Designing a minibinder for a head-tail connector protein from Alphaproteobacteria

Target sequence: MMQVSVITPPEPIVTWEQARAHLRLDDGDEQQAYVEDLVAVATAWLDGPGGWLGRALGEQTLEAVFPVCGEPAARGYPFPPFLSVVSDVPAVDGATTTVRWRAGYEAGKVPAPVRHAILLMVSHLFNNRDAVTTTAAQPAQLPLGVEALLSPYRVWSV

Starting binder: SIIRRLMRIVEELQEILFEIADEYYEEDDYDEDEMIAFFKFLGQINRVLQKIYFKLQEYEEELA

Every structure and binding outcome described here was predicted by computation rather than measured.

1. I36D/G43H/Q50W was predicted to be highly unfavorable for binding. In the binder's second helix, I36 had rested against target G145, G43 had grazed target S151, P152 and W156, and Q50 had hydrogen-bonded to the backbone of target R154 and W156. The variant could not be placed reliably. Added charge, crowding or lost hydrogen bonds could each have been responsible, and the starting design remained the running best.

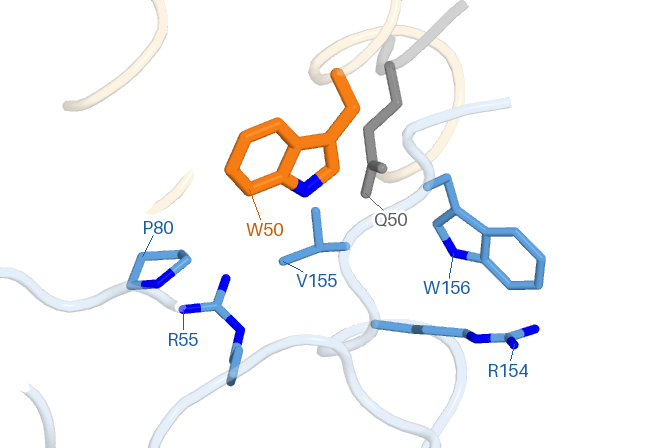
Q50W near target R154, V155 and W156, with the old side chain in gray, the new one in orange and target residues in blue. The close-ups each come from a single predicted structure, whose polar contacts are dashed; only those that persist from model to model count as bonds in the text.

2. According to the prediction, the I36V/K40A variant bound better than the running best. The shorter V36 sat against target A148 instead of G145. K40 had leaned on that same alanine, whereas A40 only brushed it and target S151. Smaller side chains may have let the second helix settle against this compact patch. Both edits were carried forward.

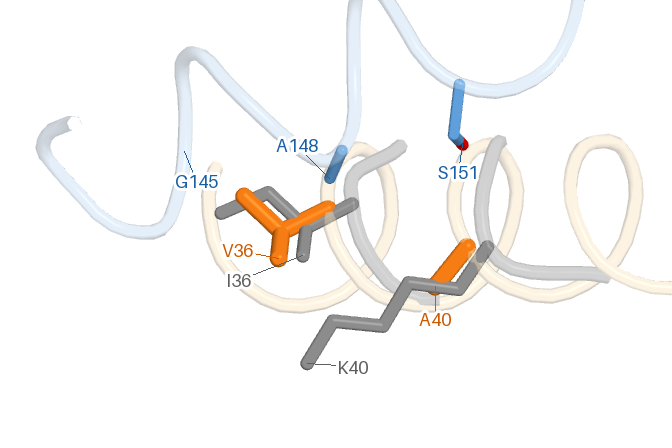
I36V/K40A beside target G145, A148 and S151.

3. The next change was F39M/R47E, and the computed verdict was strongly destabilizing for binding. Binder F39 had nestled among target P113, A148, L149 and P152, while R47 had lain against target W156. No dependable complex emerged. Methionine lacks a flat ring and glutamate reverses the charge, so either edit could have mattered.

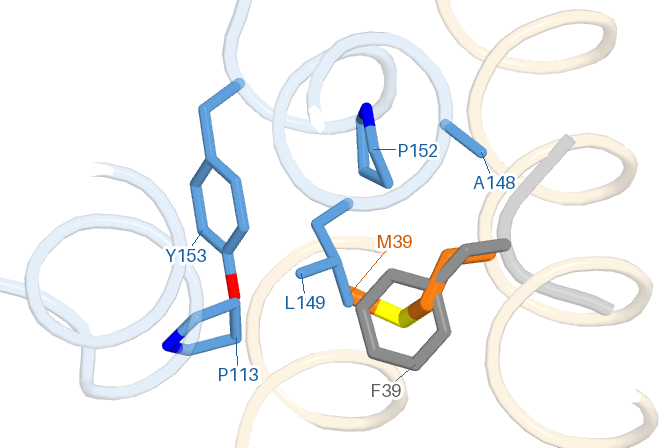
F39M among target P113, A148, L149, P152 and Y153.

4. A40I/R47I was expected to be very unfavorable for binding. It put branched hydrophobic side chains near target A148 and W156, and the binder's placement became uncertain. Isoleucine may have crowded position 40, or made a poorer partner for tryptophan than the long, positive arginine.

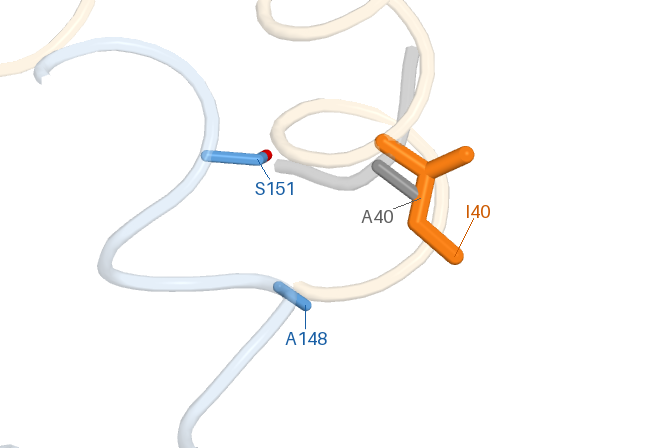
A40I next to target A148 and S151.

5. In the prediction, the F39M/Q50V variant bound far worse than the running best, with no trustworthy binding geometry. Besides losing the ring at 39, the binder lost the glutamine amide that had reached the backbone of target R154 and W156. Valine's side chain cannot form such bonds, though the two effects could not be separated.

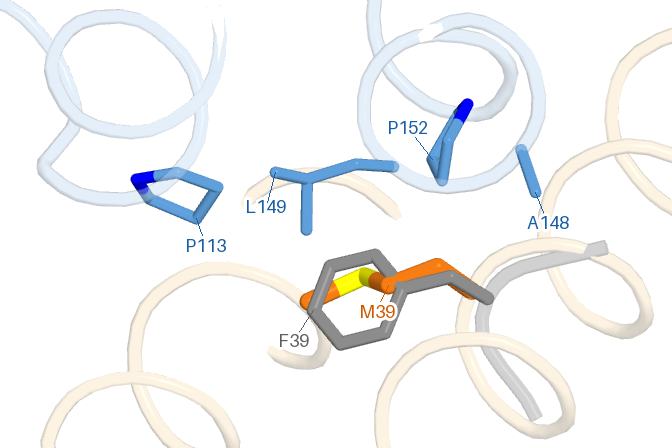
F39M with target P113, A148, L149 and P152.

6. For A21F/L42E, the modelled verdict was severely destabilizing for binding. A21, in the binder's first helix, had only skimmed target P113 and Y153, and L42, in the second, had covered target P152. The model found no convincing arrangement. A large ring may not have fitted at 21, and a charge against proline's nonpolar ring was probably costly.

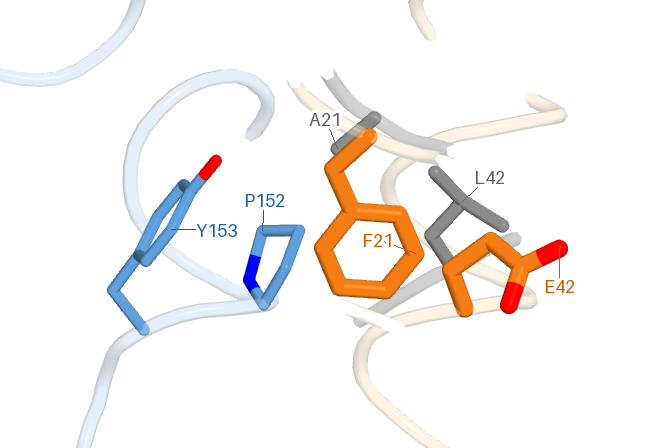
A21F/L42E near target P152 and Y153.

7. R47K/F54H was predicted to be favorable for binding. K47 lay against target W156, as arginine had. H54 preserved phenylalanine's contact with target V158 and added a hydrogen bond to the backbone of target W156. A ring with polar nitrogens plausibly suited this loop and its available backbone groups. The pair entered the running best.

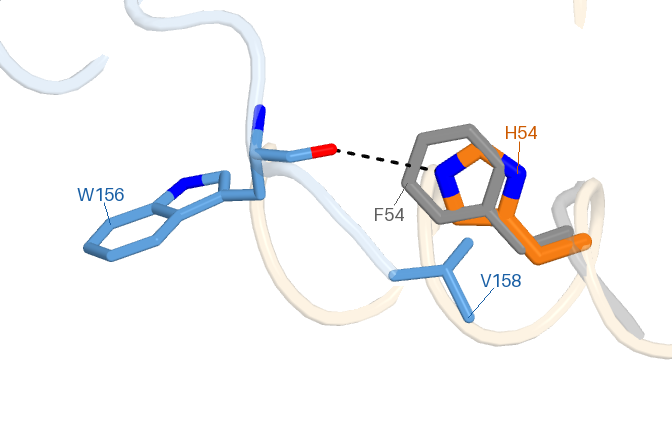
F54H beside target W156 and V158.

8. The prediction had the F18A/Q50H variant binding much worse than the running best. A18 still touched target Y153. H50 kept glutamine's hydrogen bond to target W156, but lost the one to R154 and the contact with V155. Elsewhere, binder A21 settled onto target P152 and Y153, and binder Y25 lost its hydrogen bond to target H116. The lost bonds may have contributed, but neither edit could be singled out.

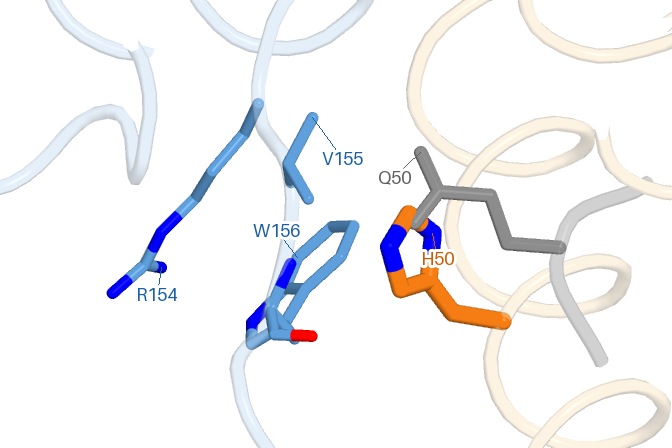
Q50H alongside target R154, V155 and W156.

9. The change I20L/F39M drew a computed verdict of destabilizing for binding. Position 20, in the first helix, had no lasting target contact with either residue. M39 still reached target P113, L149 and P152, but the contact with A148 and the backbone hydrogen bond to S151 disappeared. All the F39M variants had fared worse, suggesting a preference for the ring, although that edit never came alone.

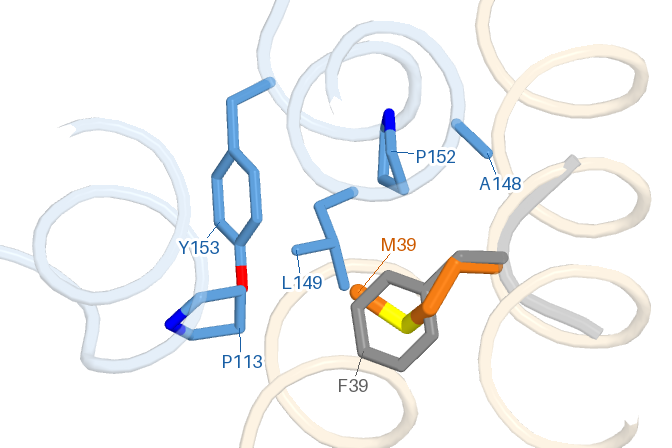
F39M facing target P113, A148, L149, P152 and Y153.

10. M35L/Q50H was computed to be favorable for binding. L35 took over methionine's contact with target L149, a natural hydrophobic pairing. H50 lay against target V155 and W156 without glutamine's backbone hydrogen bonds, and binder H54 gained contact with target S157. Those bonds were evidently dispensable here, and Q50H alone was unlikely to explain round 8. Both edits were kept.

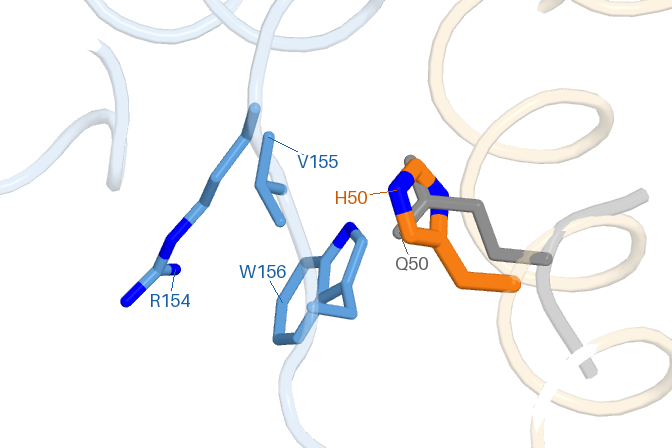
Q50H by target R154, V155 and W156.

11. According to the prediction, the L17N/F18A/K47R variant bound better than the running best. N17 gave up leucine's faint contact with target P152, and the restored R47 stayed on target W156. A18 lost phenylalanine's contact with target R55 but retained Y153. Binder A21 gained contacts with target P152 and Y153, and binder D22 with Y153, so the first helix perhaps sat closer. All three edits were carried forward. F18A and Q50H now coexisted in the running best, and the contacts did not explain the contrast with round 8.

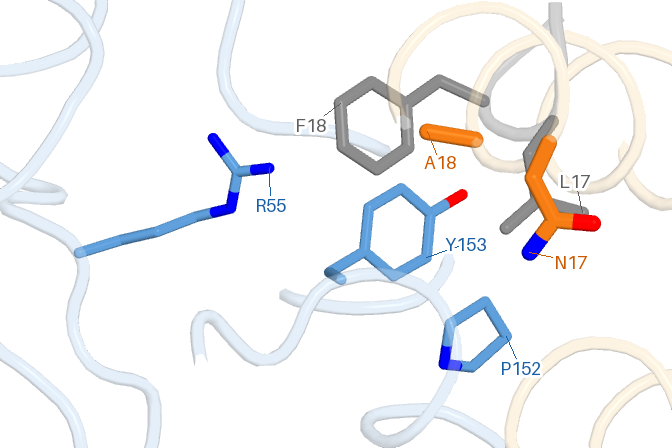
L17N/F18A near target R55, P152 and Y153.

12. With N46D/R47A/H54L, the predicted verdict was heavily destabilizing for binding, and no reliable complex formed in the model. Binder N46 had hydrogen-bonded to the backbone of target S151 and R154, and aspartate lacks its amide donor. Alanine shortened the reach toward target W156, while leucine could not reproduce the hydrogen bond from H54. Any of these losses might have been decisive.

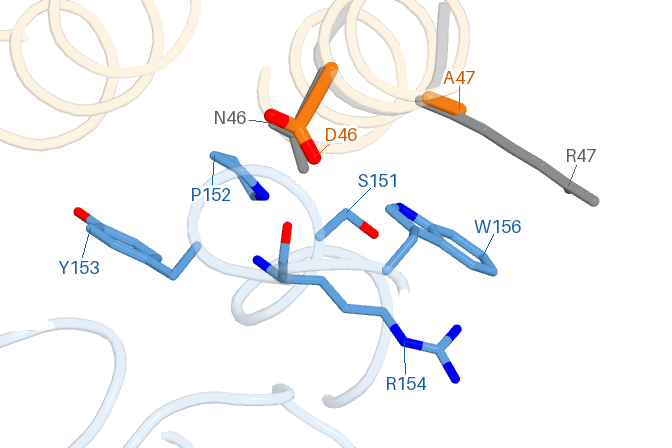
N46D/R47A with target S151, P152, Y153, R154 and W156.

13. L42D/G43L was predicted to be deeply unfavorable for binding. The binder's position could not be established. As in round 6, an acid had replaced the leucine covering target P152. As in round 1, a large side chain had replaced the glycine near target S151 and P152. The repetition suggested that 42 needed to be nonpolar and 43 small, without isolating either.

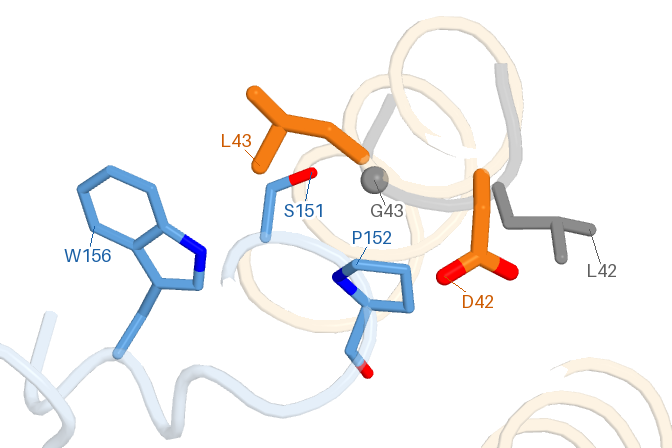
L42D/G43L near target S151, P152 and W156, with the variant overlaid on the earlier design's pose.

14. As modelled, the R47E/H54Y variant bound far worse than the running best. E47 still touched target W156, but a negative charge is generally a poorer partner for an aromatic face than a positive one. Y54 kept contact with target V158 while losing S157 and the hydrogen bond to W156. Binder N46 and H50 also slipped off target P152 and V155, respectively, suggesting a looser fit along the second helix.

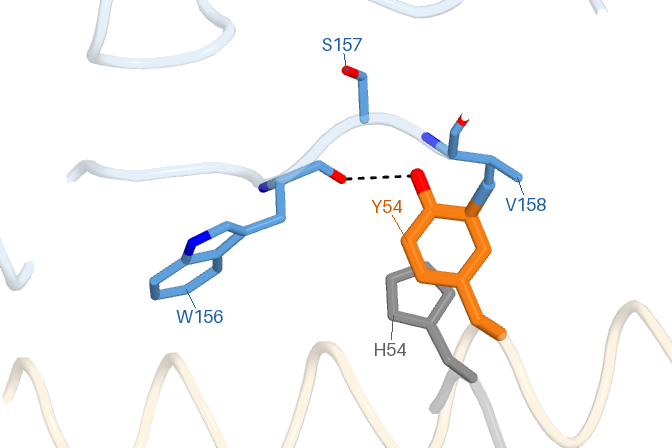
H54Y beside target W156, S157 and V158.

15. For E11A/I20L/V36I, the computed verdict was strongly destabilizing for binding. Binder positions 11 and 20 had no persistent target contact before or after. V36 had grazed target G145 and A148, and I36 grazed only A148. So small a difference did not account for the result.

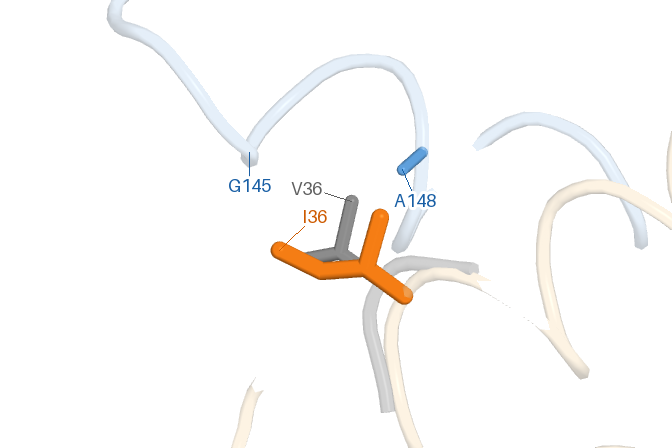
V36I near target G145 and A148.

16. I2R/V36I was predicted to be roughly neutral for binding, and the running best stood. Binder position 2 stayed clear of the interface, while I36 made fuller contact with target G145 and A148. Isoleucine therefore seemed acceptable at 36, which shifted suspicion for round 15 toward E11A or I20L, perhaps acting through the binder's own fold.

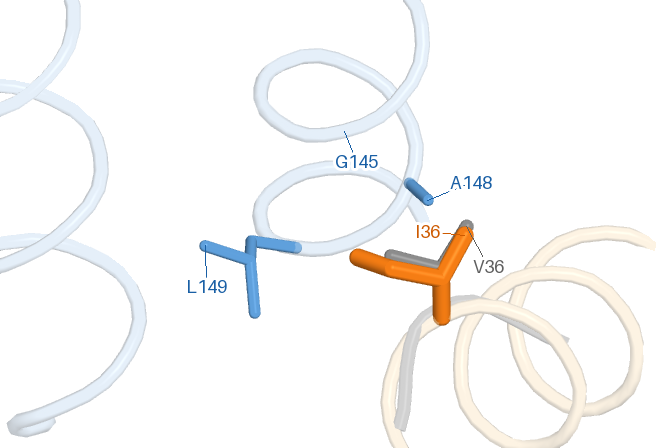
V36I with target G145, A148 and L149.

17. By the prediction, the D22E/H54Y variant bound worse than the running best. Binder D22 had both touched and hydrogen-bonded to target Y153, whereas the longer E22 met target P111 instead. This time Y54 retained the hydrogen bond to target W156 and the contact with S157, but lost V158. In neither variant had tyrosine reproduced all of histidine's contacts, possibly because of its size.

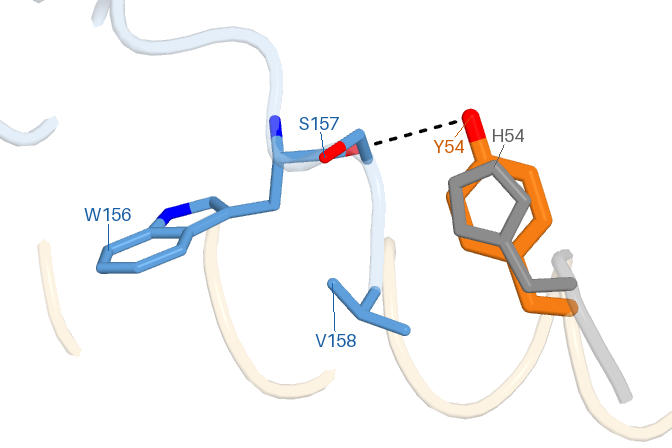
H54Y against target W156, S157 and V158.

18. The change A21Y/Y25E/A40E received a modelled verdict of severely destabilizing for binding, with no credible placement. Binder A21 had fitted against target P152 and Y153, Y25 had covered target A112, P113 and H116, and A40 had brushed target A148 and S151. Added bulk at 21, the lost ring at 25 and a new charge at 40 were all plausible causes.

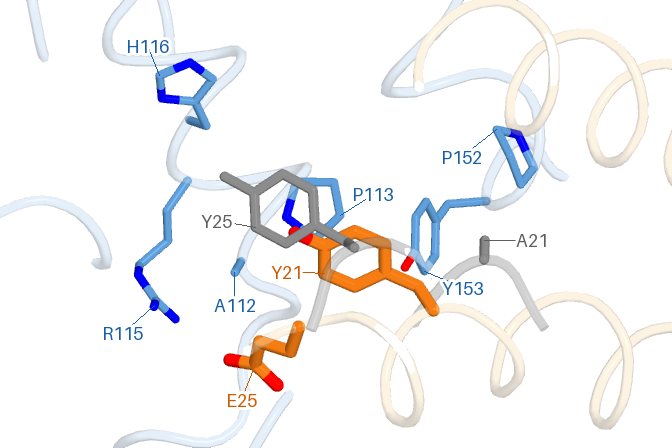
A21Y/Y25E among target A112, P113, R115, H116, P152 and Y153.

The best design overall came from round 11. It carried L17N/F18A/M35L/I36V/K40A/Q50H/F54H, with position 47 back at arginine, and was predicted to bind far better than the start, through a confidently modelled interface.

Final binder: SIIRRLMRIVEELQEINAEIADEYYEEDDYDEDELVAFFAFLGQINRVLHKIYHKLQEYEEELA

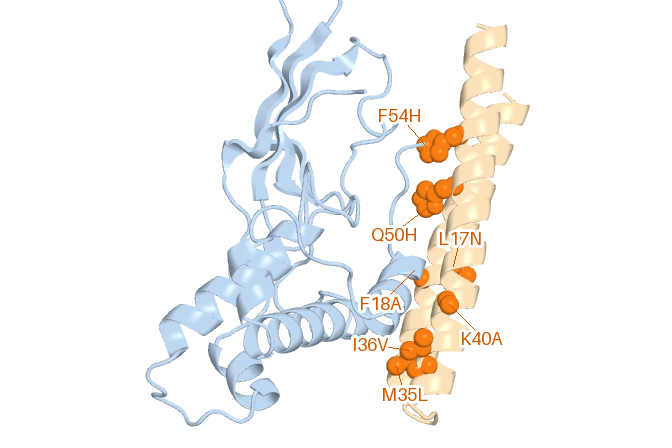
The final complex, with the target in pale blue, the binder in pale orange and side chains that differ from the start as orange spheres.

Because edits always came in groups, this target's preferences were inferred. At the center, the predictions favored nonpolar cover for target P113, L149 and P152, supplied by leucine at binder positions 35 and 42 and phenylalanine at 39. Small residues at 40 and 43 suited the nearby surface, with valine or isoleucine at 36. In the first helix, they favored alanine at 21, a short aspartate at 22 to hydrogen-bond with target Y153, and tyrosine at 25 over target A112, P113 and H116. Alanine at 18 worked in the final context.

Toward the target's terminal loop, the predictions favored asparagine at binder position 46 for backbone hydrogen bonds, arginine or lysine at 47 against target W156, and histidines at 50 and 54 along target V155 to V158. They argued against acids at 25, 42, 46 or 47, bulk at 21, 40 or 43, methionine at 39, tryptophan or valine at 50, and tyrosine at 54. Even binder positions away from the interface, such as 11 and 20, could not be assumed safe to change.